Scientist: The target is UPF0215 protein Pcal_0119 from Pyrobaculum calidifontis: MAIAESFKVEDGFSVLAGVVARRDGTVEAVAVDTATVGGTDATEAAVRIAERLLKPDVSIIMLDGCVVSFYNWIDGEALWRRFGVPVACYVFEDPEGRVEEAVKKLFKDWELRIEAIRRLGWPTPYYTKSGYKIYIRSWGIDPADAGRAAELCAKFGKWPEPIRVAQLVASGVREYLSRRSR

The starting minibinder is: MTREEAQQIIAEILKAFFPNADIEPNDDDEIVIRAKADGANVKNIKALAKAMFGNVTYRDDGGDFILHVPLDDEQFERAEEIAEAYDDYRRR

Computed backbone of the complex, before any changes:
Amino acid sequence: MAIAESFKVEDGFSVLAGVVARRDGTVEAVAVDTATVGGTDATEAAVRIAERLLKPDVSIIMLDGCVVSFYNWIDGEALWRRFGVPVACYVFEDPEGRVEEAVKKLFKDWELRIEAIRRLGWPTPYYTKSGYKIYIRSWGIDPADAGRAAELCAKFGKWPEPIRVAQLVASGVREYLSRRSR
Amino acid sequence: MTREEAQQIIAEILKAFFPNADIEPNDDDEIVIRAKADGANVKNIKALAKAMFGNVTYRDDGGDFILHVPLDDEQFERAEEIAEAYDDYRRR
């Protein structure tokens, strides 16, 4: 299962999309939900998606990052503890603490956000056979195993196919909702 | 930097997030936001303004809502830092 998001700051909302797919990339189910741009509700949105989509044969929840939707976050440990399914976040840039600096400048409530982001832990670098460097946070699975799982799902380029599909679904739904709210 | 300049900077940042809202500084060290009073607008505007700038107050006004974002001395001092951090975010 994969979750990805799409937003623009002017929307006020972020669309999260969940996708269940087989290893061969066959998509079996999709669900969507929303979180608040700059909010604190992205974990709850991810929980609602997982409640609708998870079945006993899902072996991992793959997240397209954990810090999402303008410094909102998905608590991967909370997902793992709630559903008993391994969770991994994947990013392609070294965070280098720049997220914490930006949060301190942008938000009056920065203390709660920085605490939440620090509880995610520092990501582990992983080098794919195809030459990409990715950074992984994981719960219930070692980062190396999460990296191998992502590579097994990747068919074209750097993205695991379920994440790529989730990104497309989120983008399409966001664009639709943005037009209707105008 | 004057407090009027800082207030205007904050108003411009809020306009980037809520381009369909009327956003104006006032003489009482506040940013006043007027937008349509639908549940999504009320939730999203109130949540982000509170998260970035702290306490806010709101009221209904005939199909619109009005949100007052009062600014204290710390927020006036933060205005340039907020603008720089938002500009850095936007360039990513």
């Amino acid at each position: 299962m994969a979750i990805a998001e799409s937003f623009k700051v002017e929307d006020g909302f972020s669309v999260l999309a969940g996708v269940v797919a087989r290893r061969d990339g066959t998509v079996e189910a999709v669900a969507v939900d929303t979180a608040t741009v700059g909010g604190t509700d992205a974990t709850e949105a991810a929980v609602r998606i997982a409640e609708r989509l998870l079945k006993p044969d899902v072996s991992i929840i793959m997240l397209d990052g954990c810090v999402v939707s303008f410094y909102n976050w998905i608590d991967g440990e909370a997902l793992w503890r709630r559903f008993g399914v391994p969770v991994a976040c994947y990013v392609f840039e070294d965070p280098e603490g720049r997220v914490e600096e930006a949060v301190k400048k942008l938000f009056k409530d920065w203390e709660l956000r920085i605490e939440a982001i620090r509880r995610l832990g520092w990501p582990t670098p992983y080098y794919t056979k195809s030459g990409y460097k990715i950074y992984i946070r994981s719960w219930g699975i070692d980062p190396a195993d999460a990296g191998r799982a992502a590579e097994l799902c990747a068919k074209f380029g750097k993205w695991p196919e379920p994440i790529r599909v989730a990104q497309l679904v989120a983008s399409g739904v966001r664009e639709y909702l943005s037009r209707r709210s105008r | 930097m004057t407090r009027e300049e800082a207030q205007q900077i904050i108003a411009e940042i809020l306009k980037a997030f809520f381009p369909n809202a009327d956003i104006e500084p006032n003489d009482d060290d506040e940013i006043v936001i007027r937008a349509k009073a639908d549940g999504a607008n009320v939730k999203n505007i109130k949540a982000l303004a509170k998260a970035m700038f702290g306490n806010v107050t709101y009221r209904d006004d005939g199909g619109d809502f009005i949100l007052h974002v009062p600014l204290d001395d710390e927020q006036f001092e933060r205005a340039e830092e907020i603008a720089e951090a938002y500009d850095d975010y936007r360039r990513r």

Colleague: All structures and binding changes here are computed predictions, unconfirmed by measurement.

Scientist: In the first trial, after A47→Q, is the binder predicted to bind the target more or less avidly?

Colleague: Apparently neither; predicted binding looks unchanged, so the start remains the working design. In binder helix 2, A47 only grazes target T36. Glutamine reaches far enough to lie against it and form a hydrogen bond, but binder E74 loses its salt bridge to target K108.

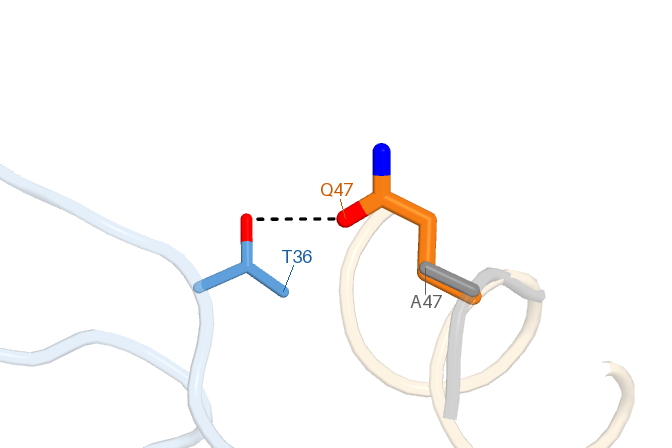
A47→Q beside target T36, with the old side chain gray, the new one orange and the target blue. Each close-up shows one of several predicted models, with close polar atoms joined by dashes; the description keeps to bonds found in a majority of the models.

Scientist: Does the R78→W + Y89→W variant show enhanced predicted affinity over the working design?

Colleague: No, predicted affinity is diminished, and both helix 3 swaps are dropped. W89 keeps the tyrosine's contacts with target F70 and Y71 and adds F7 and V9. However, R78 hydrogen-bonded to the backbone of target K105, whereas W78 finds no lasting partner, and binder A51 loses its backbone bond to target D109. Those losses may outweigh the extra packing.

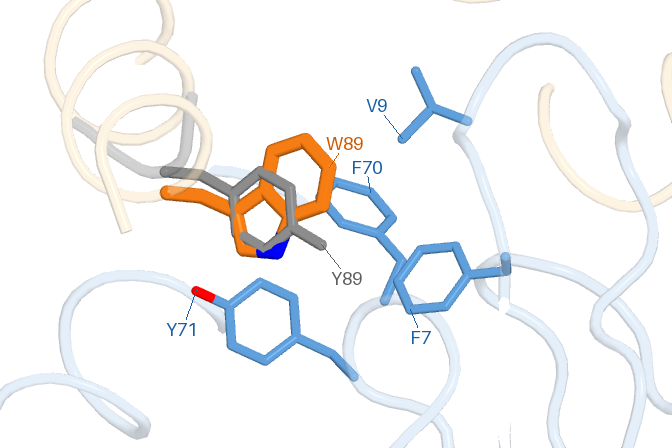
Y89→W among target F7, V9, F70 and Y71.

Scientist: If we introduce Y89→F alone, should we expect the binder to improve?

Colleague: Yes, a slight improvement is expected, and F89 enters the working design. The ring still rests against target F70 and Y71 and now meets F7. Shedding the polar hydroxyl probably suits this largely aromatic patch.

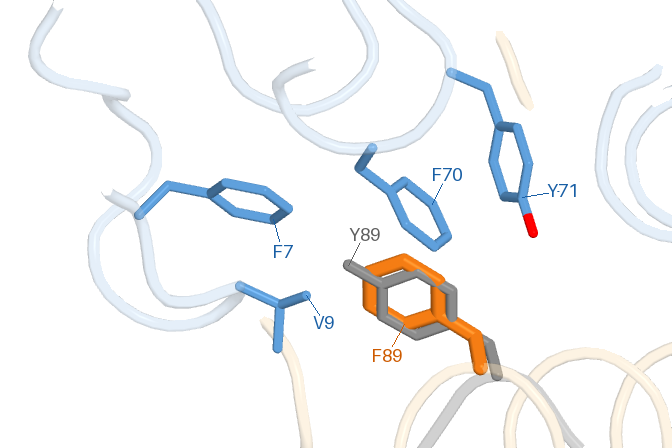
Y89→F among target F7, V9, F70 and Y71.

Scientist: Would the N44→Y + R92→D variant be expected to bind less well than the working design?

Colleague: No, better binding is predicted, and both swaps are kept. In binder helix 2, N44 lay against target G12. Tyrosine keeps that contact, reaches target V37 and hydrogen-bonds to the backbone of V9, while binder L48 settles against target G38. The binder's terminal residue 92 only brushes target R98 before and after, though removing arginine may ease repulsion between positive charges. Either swap could be responsible.

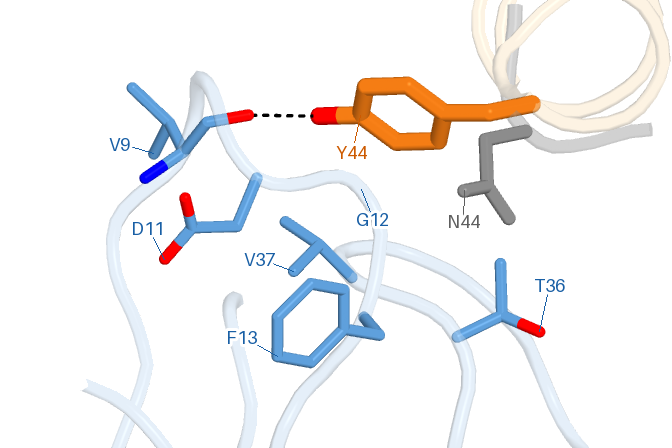
N44→Y near target V9, G12 and V37.

Scientist: After R78→E + D92→E, is modelled binding more or less avid?

Colleague: Less avid, the predictions suggest, so neither stays. Binder E78 forms a salt bridge with target K105, but cannot donate the hydrogen bond that arginine gave to its backbone. The bond from binder Y44 to target V9 also goes, as does the bridge from binder E74 to target K108, despite some new packing elsewhere. Binder residue 92 still only skims target R98. Matching the lysine's charge may be worth less than bonding to its backbone.

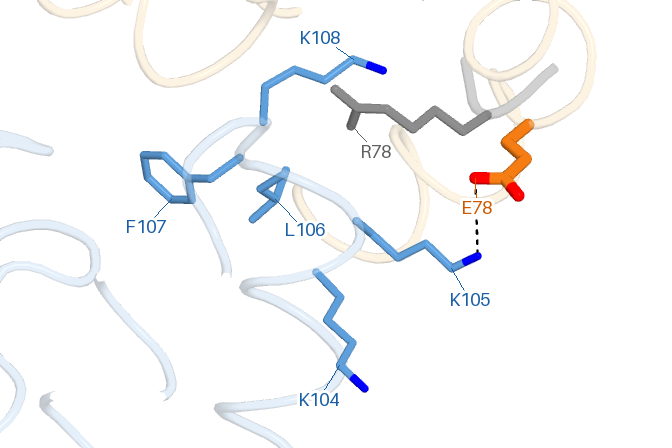
R78→E beside target residues K104 to K108.

Scientist: Does Y44→R + Q75→L enhance computed affinity?

Colleague: Yes, predicted affinity is enhanced, and both join the working design. R44 lies against target G12 and F13, giving up the tyrosine's contacts with V9 and V37. In binder helix 3, Q75 grazed target K108, while L75 has no persistent contact. Binder F17, M52 and E74 gain packing against target V37, F70 and K108 respectively, although binder D72 loses its salt bridge to that lysine. The benefit may be indirect, since the swapped residues' own contacts don't explain it.

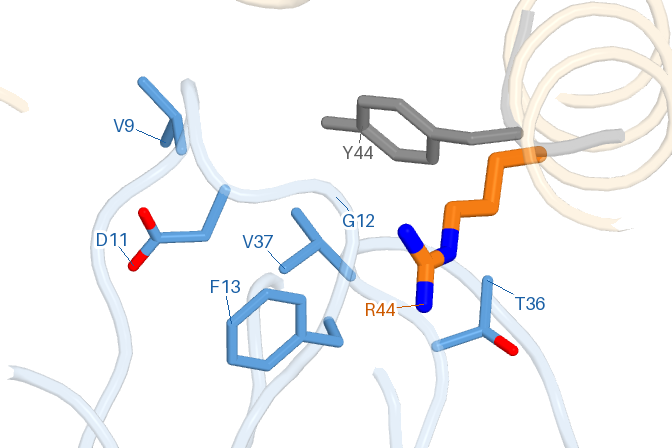
Y44→R near target V9, G12, F13 and V37.

Scientist: With M52→V + E74→P, should we expect improvement?

Colleague: No, expect a large decline; both are discarded. M52, in binder helix 2, touched target F70 and F107 and made a backbone hydrogen bond with K108. The shorter, branched valine retains only F107. Proline removes binder E74's packing and salt bridge with target K108 and may disturb helix 3. Binder F17 and A51 lose contacts too, so the damage looks widespread, and neither swap can be singled out.

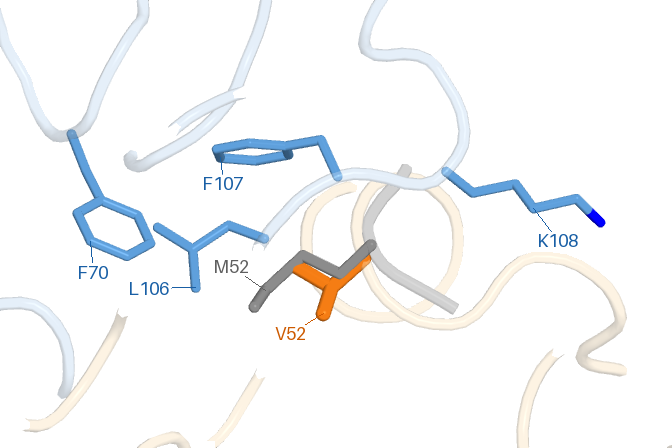
M52→V near target F70, F107 and K108.

Scientist: Would weaker binding be expected from R44→Y alone?

Colleague: No, comparable binding is predicted, and R44 stays. Tyrosine also covers target G12 and F13 and adds T36, while some packing shifts elsewhere. Since restoring it costs little, the earlier gain may owe more to Q75→L than to arginine.

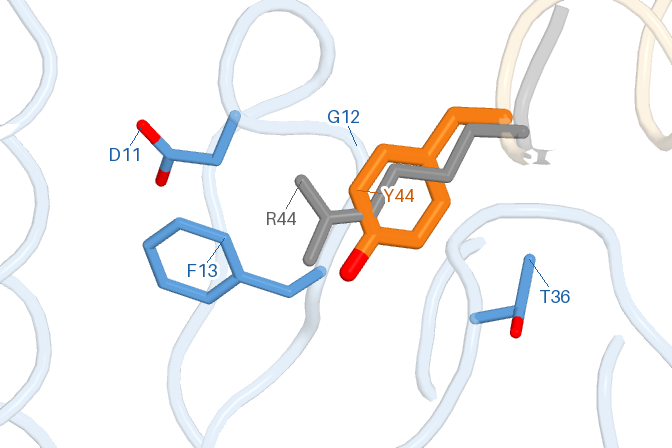
R44→Y near target G12, F13 and T36.

Scientist: After R44→Y + D92→A, is the binder predicted to hold on more or less avidly?

Colleague: Apparently neither; modelled binding is about level, and the working design stands. Here Y44 trades target F13 for V37 and a hydrogen bond to the backbone of V9. Alanine gives up binder D92's faint contact with target R98, suggesting that the terminal side chain need not be negative.

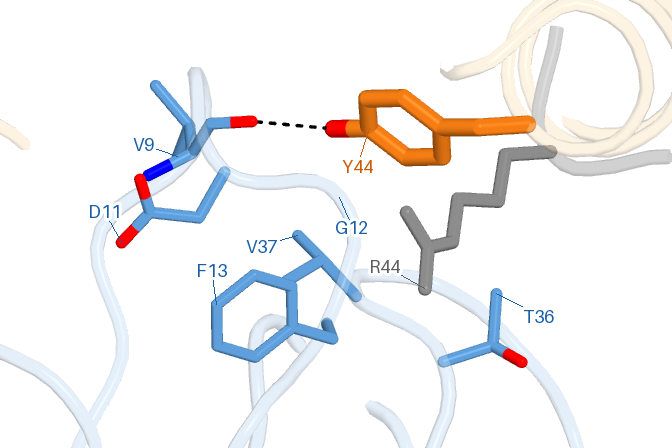
R44→Y near target V9, G12, F13 and V37.

Scientist: Does the R44→F + A47→Q variant show enhanced predicted affinity?

Colleague: No, computed affinity is comparable, so neither is adopted. F44 sits against target G12 and V37 instead of G12 and F13, and binder Q47 just reaches target T36, where alanine had no stable contact. Phenylalanine has no charge or hydroxyl, so packing may be all that binder position 44 needs to supply.

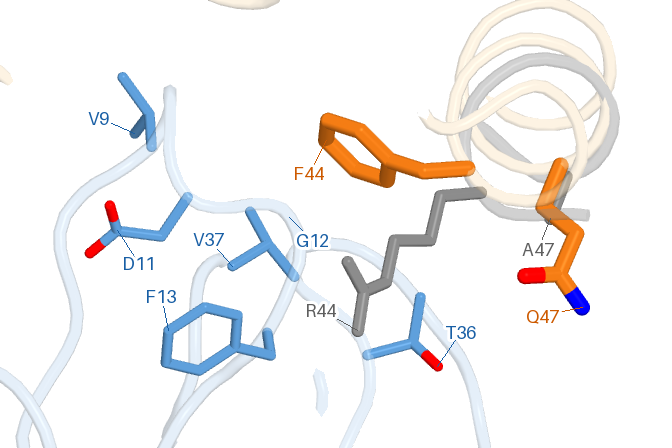
R44→F + A47→Q near target G12, F13, T36 and V37.

Scientist: If we introduce D60→I, should we expect the binder to improve?

Colleague: No, expect no meaningful change; D60 remains. Neither side chain engages the target from this spot in binder strand 3, which probably explains why such different chemistry matters so little. Binder R44 gains a hydrogen bond to the backbone of target D11, without evident benefit.

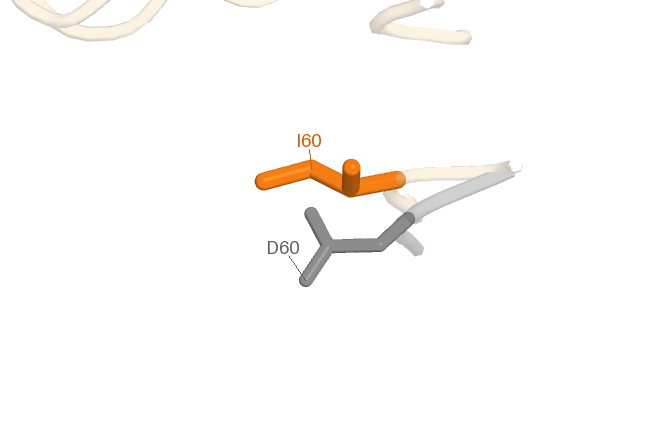
D60→I, with no target residue close enough to be drawn.

Scientist: Would the A47→Q + R90→M variant be predicted to bind less well?

Colleague: No, similar binding is expected, and neither swap is carried forward. The original residues had no lasting contact with the target. Now binder Q47 brushes target T36, and M90, in binder helix 3, leans on target V9. Polar contacts appear elsewhere, but binder R44 leaves target F13 and binder Y86 leaves target F70, so gains and losses may cancel.

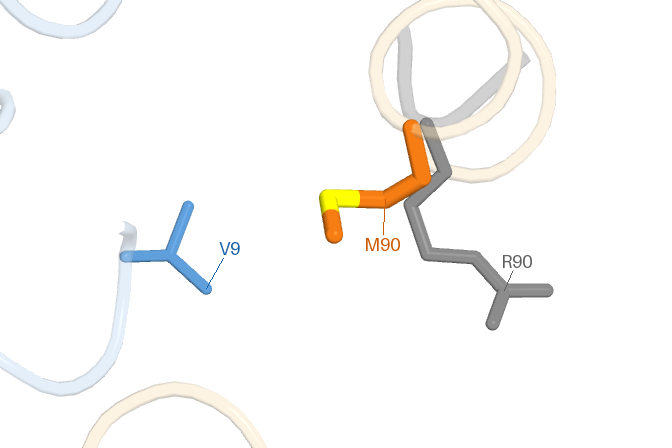
R90→M beside target V9.

Scientist: In the trial of E81→Y + F89→T, is computed binding more or less avid?

Colleague: Far less avid, by prediction, so both are rejected. In binder helix 3, residue 81 lies against target K105 either way. Binder F89, however, spans target F7, V9, F70 and Y71 in the working design, and threonine reaches only F70 and Y71. Binder F17 also loses target V37 and F70, and binder P19 loses target E10. A small polar side chain probably underfills the patch, though E81→Y may contribute.

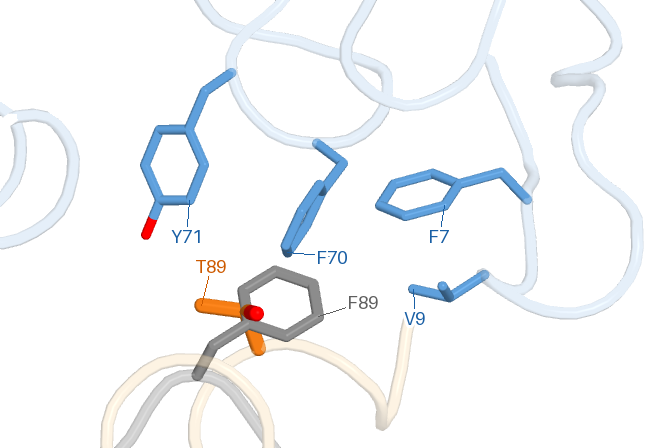
F89→T among target F7, V9, F70 and Y71.

Scientist: Does A51→G enhance modelled affinity over the working design?

Colleague: No, predicted affinity is diminished, and alanine stays. Glycine preserves the backbone hydrogen bonds to target K108 and D109, but lacks the methyl group that rested on F107. Binder M52, E74 and I82 lose packing as well. The missing methyl probably matters, and glycine's flexibility may also loosen binder helix 2.

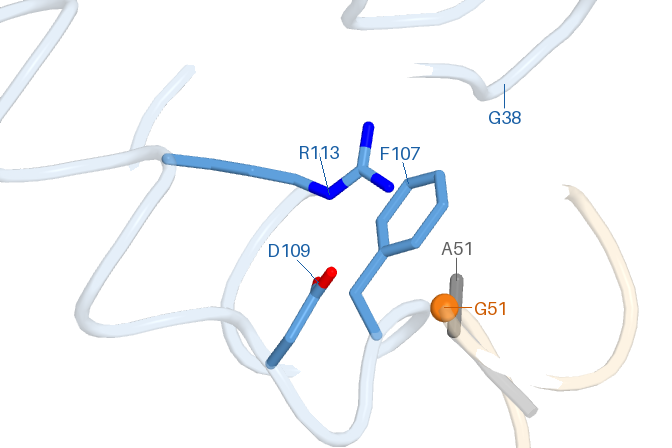
A51→G near target G38, F107, D109 and R113.

Scientist: Should we expect improvement from E81→W + I82→D?

Colleague: No, expect a steep decline; neither is kept. From binder helix 3, E81 contacted target K105 and I82 contacted target L106. The variant cannot be placed reliably on the target, so its contacts are unknown. Putting a charge against a leucine is plausibly costly, but the bulky tryptophan could also interfere.

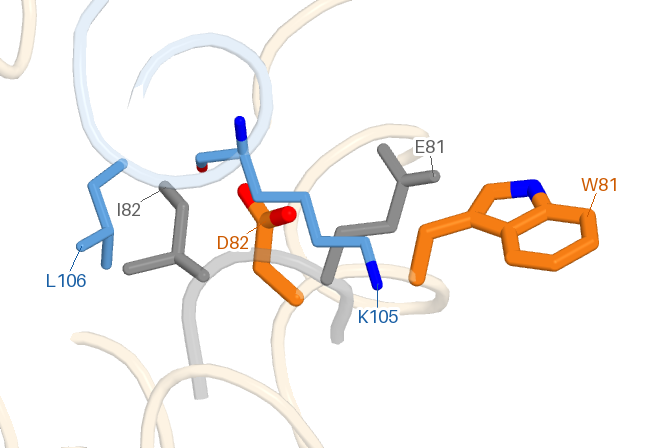
E81→W + I82→D near target K105 and L106.

Scientist: Would the M52→Y + R78→Q variant be expected to bind less well?

Colleague: Yes, far weaker binding is predicted, and the working design is unchanged. Binder M52 fitted against target F70 and F107 and bonded to the backbone of K108, while binder R78 bonded to the backbones of target K105 and L106. No trustworthy bound arrangement emerges for the variant. Tyrosine may be too bulky and glutamine too short, but that is inference.

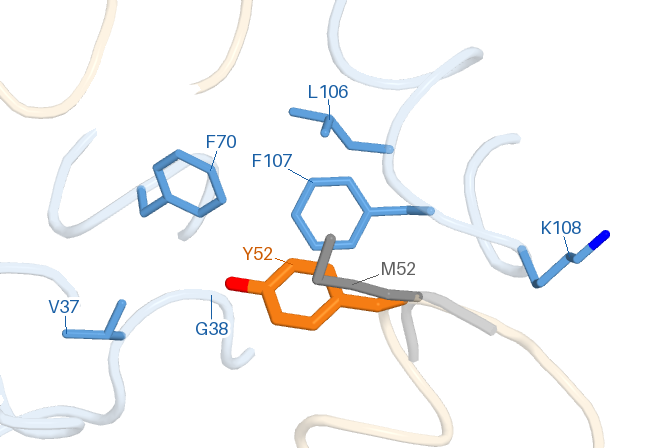
M52→Y near target F70, F107 and K108.

Scientist: Which design is best overall?

Colleague: The one carrying N44→R + Q75→L + Y89→F + R92→D, predicted to bind far better than the start, with a confidently modelled interface: MTREEAQQIIAEILKAFFPNADIEPNDDDEIVIRAKADGANVKRIKALAKAMFGNVTYRDDGGDFILHVPLDDELFERAEEIAEAYDDFRRD

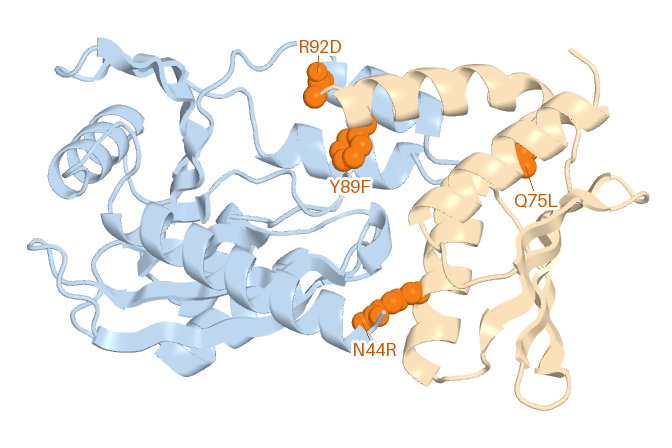
The final complex, with the target pale blue, the binder pale orange and side chains that differ from the start as orange spheres.

Scientist: So what does this target want from a binder?

Colleague: The predictions favor hydrophobic packing combined with hydrogen bonds to its backbone. The target patch of F7, V9, F70 and Y71 suits phenylalanine at binder position 89, supported by binder F17 and Y86. Along target K105 to D109, they favor retaining the binder's small A51, flexible M52, hydrophobic I82, hydrogen-bond donor R78 and acidic E74.

Binder position 44, over target G12, accepts arginine, tyrosine or phenylalanine. Leucine at binder position 75 seems helpful for unclear reasons, while 47, 60, 90 and 92 look tolerant.

The predictions disfavor glycine at binder position 51. On the less direct evidence of paired swaps, they also argue against replacing binder M52 or R78, putting proline at 74 or aspartate at 82, and shrinking 89 to threonine.